# A minibinder against methylenetetrahydrofolate reductase

A histidine on a β-strand, flanked by hydrophobic residues, marked the binding site on methylenetetrahydrofolate reductase from Lactobacillales. The starting design was a 63-residue minibinder. All structures and binding outcomes were computed, and none was measured.

Target sequence: MRSVGYEYNFKVSGACYPEMHPDSKNRVEDIWNLKRKVESGCQQLITQLFFDNDTFYRFQESCTLSGIDVPILAGIMPIINRKQAIRLIQTCQTKVPRKFMAILEKYEYQPESLKEAGLAYALDQIVDLVTQDADGIHLYTMNQAETARYIYQATTAIFQNLSHAS

Starting binder: MLFQINIGTSDGGLTWEYKDGKLIRRYVLLKLKNGDYYEYEYDFDEDDLDEFSDIVKEIKKII

The binder's first strand paired with target I137–T141, laying binder Q4 and N6 against that histidine, H138. Its fourth strand paired with target K11–S13. Each variant was built on and compared with the template, the best design up to that point. All changes were in the binder.

## 1. D36K + E39K + F44E + L49M

The D36K + E39K + F44E + L49M variant was predicted to lose affinity. On the fourth strand, D36 had formed a salt bridge with target K37 and a hydrogen bond to the backbone of target A15. Lysine lost both and turned toward target V12, S40 and C42. Binder K39 kept the glutamate's contacts, but adding positive charge near target lysines was probably unfavorable. Positions 44 and 49 made no steady contact.

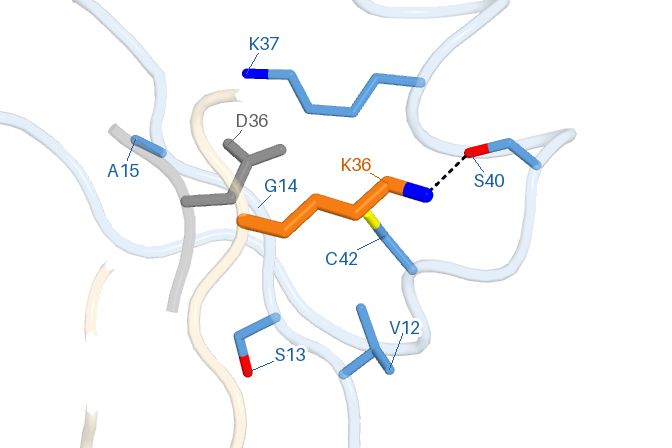
D36K near target A15, K37 and S40, with the old side chain gray, the new one orange and target residues blue. Only one of the repeated predictions is pictured each time, with dashes for its possible hydrogen bonds; the description keeps to bonds found in a majority of the models.

## 2. S10P + T15V + E41D

S10P + T15V + E41D gave a better predicted binder and became the template. Loop residue S10 had only grazed target M142, whereas proline rested against both Y140 and M142. Its nonpolar ring suited these side chains and may have stiffened the loop. Binder V15 and D41 stayed marginal, although no change was tested alone.

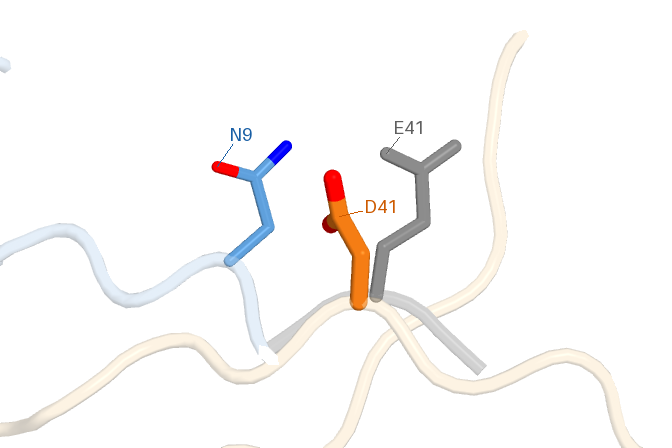
E41D beside target N9.

## 3. D20V + G21T

The D20V + G21T variant was expected to bind more weakly than the template. The new loop residues lay closer to the target, V20 against S163 and T21 against F159 and Q160. However, binder I5 and Y18 both lost target Y152. Replacing a flexible glycine may have distorted the turn.

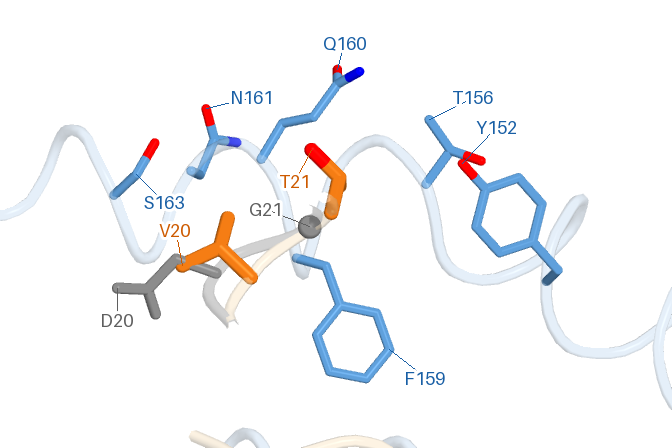
D20V and G21T near target Y152, F159, Q160 and S163.

## 4. F3L + L29T

The F3L + L29T variant was predicted to match the template's affinity and was not adopted. On the first strand, leucine kept target I137 and F159 but no longer reached L139 or Y152. Binder T29, on the third strand, gave up target I46. New contacts elsewhere, with target Y140 and M142, may have offset these losses.

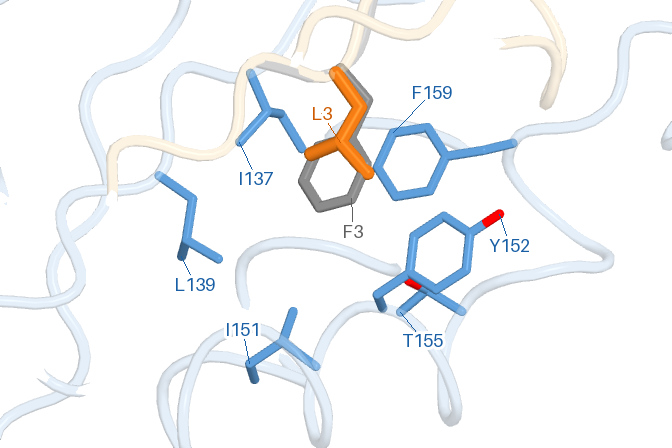
F3L among target I137, L139, Y152 and F159.

## 5. Q4F + N6D + P10S

Q4F + N6D + P10S produced a worse binder in the model. Phenylalanine retained the strand pairing but could not make the glutamine's hydrogen bonds to target Q44 and H138. Binder D6 preserved the asparagine's contacts, while S10 lost the proline's fit against target Y140 and M142. Either loss could have contributed.

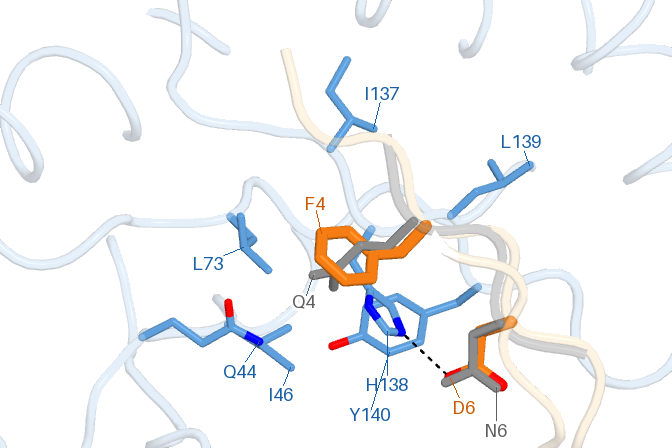
Q4F and N6D near target Q44, L73 and H138.

## 6. D36S + Y42N

Weaker binding than the template's was predicted for D36S + Y42N. Serine, short and neutral, lost the salt bridge to target K37 and the hydrogen bond to A15. Binder N42, in a loop, also lost the tyrosine's contact with target Y6. The result was consistent with a preference for an acid at position 36.

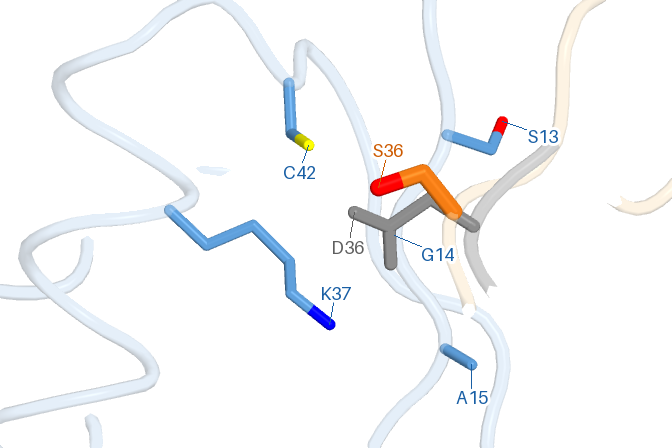
D36S near target G14, A15 and K37.

## 7. I7Q + L29T + Y37F + I59V

The I7Q + L29T + Y37F + I59V variant gained predicted affinity and became the template. Binder F37 kept the tyrosine's contacts with target S13 and A15 and added I46, which T29 had released. A ring without a hydroxyl plausibly suited this largely nonpolar patch. Binder Q7 remained peripheral and V59 made no steady contact, while N6 and T9 settled against target Y140 and M142, respectively.

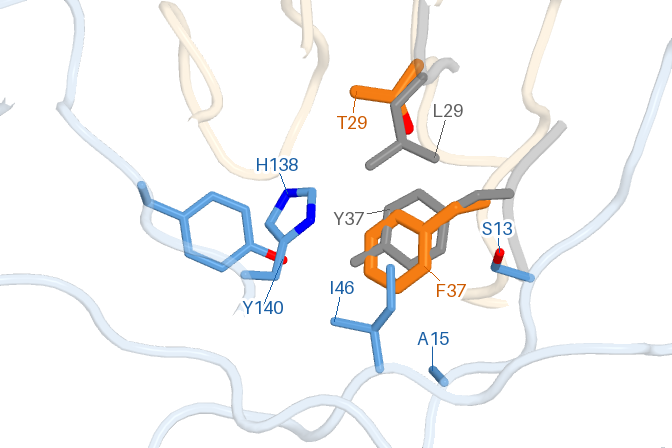
Y37F and L29T near target S13, A15 and I46.

## 8. F3Y + F37M + D41L

F3Y + F37M + D41L yielded a worse predicted binder. Binder Y3 lost target L139, and the flexible M37 left target A15 and I46 for Y140. Binder L41 added contact with target N9, but this apparently did not make up for the poorer hydrophobic fit.

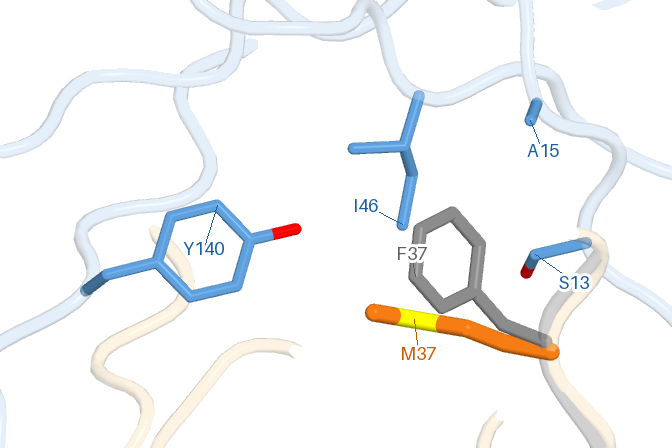
F37M among target S13, A15, I46 and Y140.

## 9. F3E + P10Y + E39S

The F3E + P10Y + E39S variant was expected to bind far more weakly, and the binder shifted on the target. Glutamate abandoned the hydrophobic patch of target I137, L139 and F159, where burying a charge would be costly. Binder Y10 lost target Y140 and M142, and the short S39 lost its hydrogen bond to target Q44. Binder M1 was also displaced from target V130 and A134.

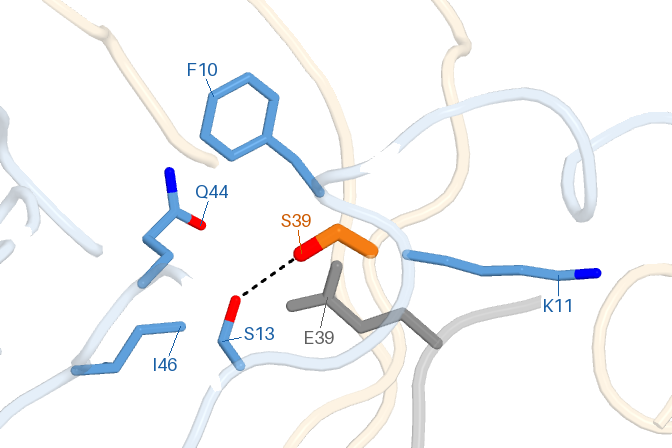
E39S near target K11, S13 and Q44.

## 10. L2E + P10R + R25M + D36T

The L2E + P10R + R25M + D36T variant suffered a large predicted loss of affinity. No reliable binding arrangement emerged, so new contacts could not be assessed. Charges had replaced nonpolar residues facing target L73, Y140 and M142, and the acid partnering target K37 was gone. Any benefit from removing binder R25, close to the like-charged target K11, was hidden.

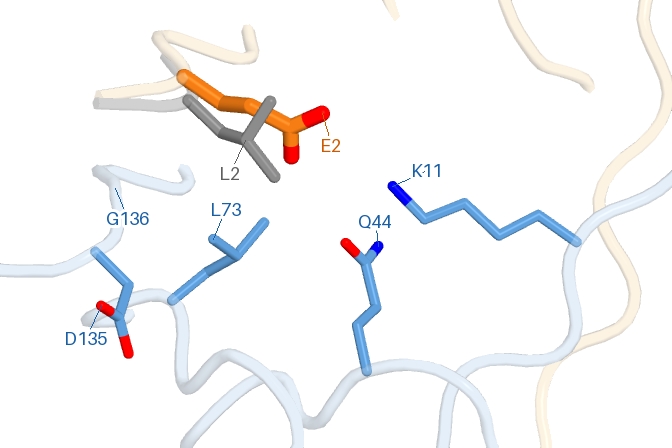
L2E with target L73, D135 and G136.

## 11. F3L + F52Q

F3L + F52Q made a better binder by prediction and became the template. In the binder's helix, F52 had lacked a steady contact, whereas glutamine hydrogen-bonded to target N143. Binder Q7 gained backbone hydrogen bonds with target T141 and N143, and I5 met target A148. Binder L3 held target I137 and F159 but released L139. Because F3L had also appeared in the neutral variant 4, Q52 was the likelier source of the gain, though the backgrounds differed.

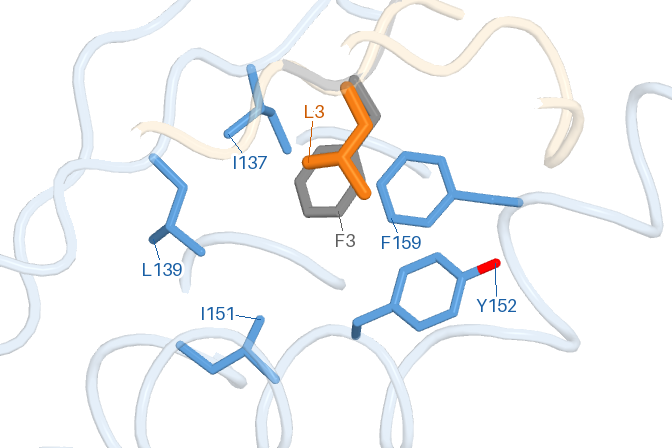
F3L near target I137, L139 and F159.

## 12. L2I + L3Q + Q7R + R25A

Binding of L2I + L3Q + Q7R + R25A was predicted to be weaker than the template's. Binder I2 preserved the leucine's contacts, but the polar Q3 traded target I137 for a hydrogen bond to T155. Binder R7 reached target A148 but lost the hydrogen bond to T141. Removing the positive charge near target K11 again came without a net gain.

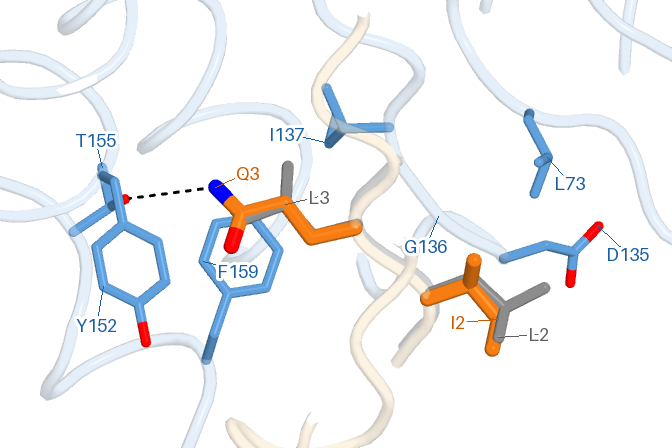
L2I and L3Q near target L73, I137, T155 and F159.

## 13. L2M + Q4V + P10L + F37L

The L2M + Q4V + P10L + F37L variant lost affinity in the model. Binder M2 kept the leucine's contacts, and L10 kept the proline's while adding target L49. The likelier costs were binder V4, which lost target L73 and the hydrogen bond to H138, and L37, which kept only its backbone pairing with target S13.

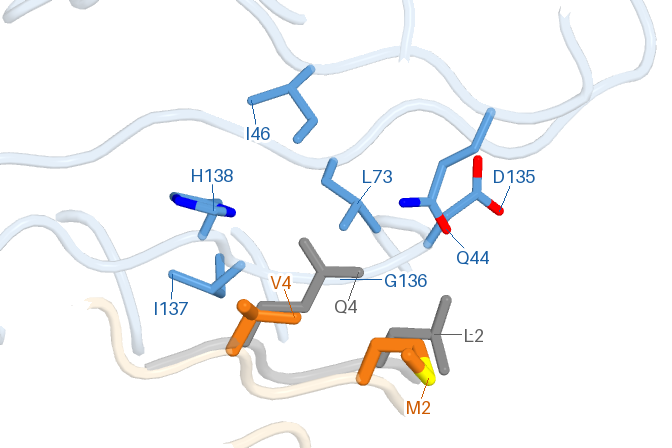
Q4V and L2M near target L73, I137 and H138.

## 14. M1V + L3Y + Y38M + E39Y

M1V + L3Y + Y38M + E39Y gave a far worse predicted binder. The shorter V1 retained target F159 but lost V130, A134 and G136, and Y39 lost the hydrogen bonds to target S13 and Q44. Binder M38 still met target F10. Binder Y3 added target Y152 and T155, apparently without compensating.

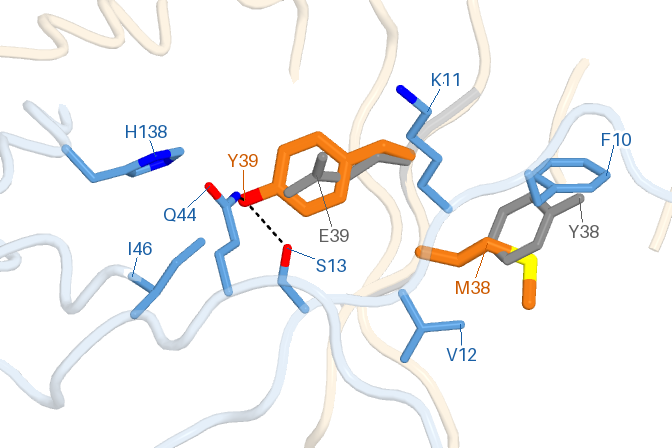
E39Y and Y38M near target F10, K11, S13 and Q44.

## 15. L3F + P10T + F37Y + D41E

The L3F + P10T + F37Y + D41E variant was expected to bind far more weakly than the template. Binder T10 lost target M142, and L2 lost target L73. Yet the restored F3, Y37 and E41 gained contacts with target L139, Y140 and N9, respectively. The contacts did not explain so large a decline.

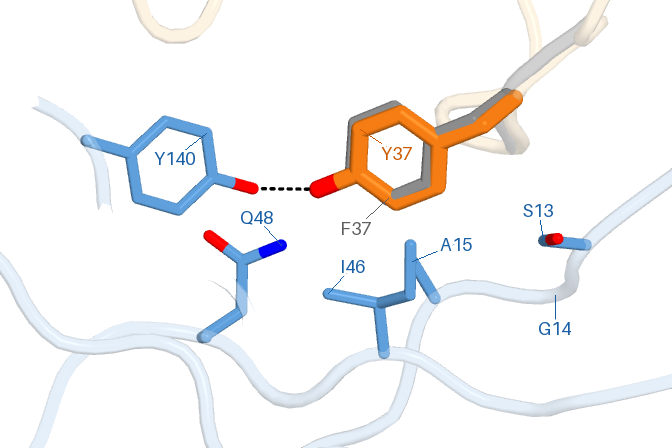
F37Y near target A15, I46 and Y140.

## 16. L2F + Q52M

The L2F + Q52M variant was predicted to lose affinity. Binder F2 stayed paired with the target strand but lost L73, which leucine, isoleucine and methionine had each been able to reach. Methionine could not replace the glutamine's hydrogen bond to target N143, and binder Q7 lost its backbone bonds with target T141 and N143.

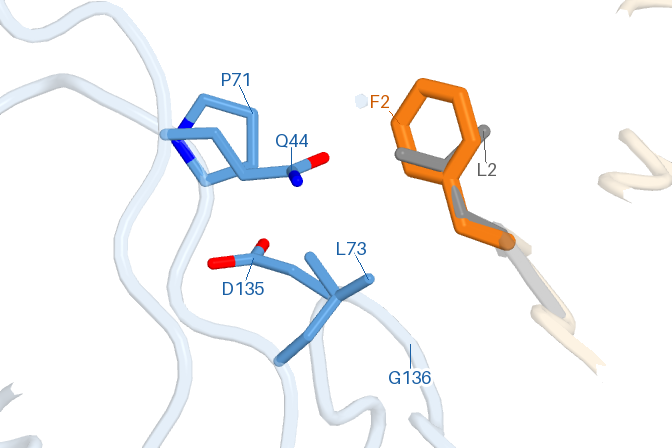
L2F near target L73, D135 and G136.

## Final design and requirements of the site

Variant 11 was the best overall, with a confidently modelled interface and far better predicted binding than the start. It carried F3L + I7Q + S10P + T15V + L29T + Y37F + E41D + F52Q + I59V.

Final binder: MLLQINQGTPDGGLVWEYKDGKLIRRYVTLKLKNGDFYEYDYDFDEDDLDEQSDIVKEVKKII

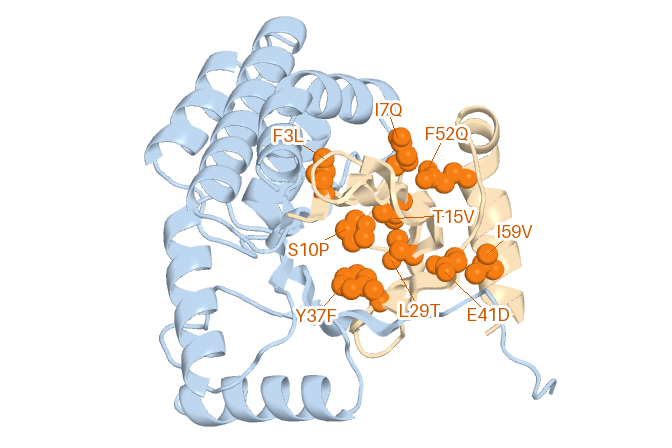
The final complex, with the target pale blue, the binder pale orange and side chains that differ from the start as orange spheres.

Because changes were made in groups, preferences at single positions remained inferences. The predictions favored a binder paired with both target strands and presenting nonpolar side chains to their hydrophobic patches. These were methionine at position 1 for target V130 and A134, an aliphatic residue at 2 for L73, and leucine or phenylalanine at 3 for I137 and F159. Proline at 10 suited target Y140 and M142, and phenylalanine at 37 suited A15 and I46.

The favored polar contacts were binder Q4 and N6 with target H138, binder D36 with target K37, binder E39 with target S13 and Q44, and binder Q52 with target N143. The predictions argued against charges on the hydrophobic patches, polar side chains at position 3, loss of the acids at 36 and 39, and replacing the hydrogen-bonding glutamines at 4 and 52 with nonpolar residues.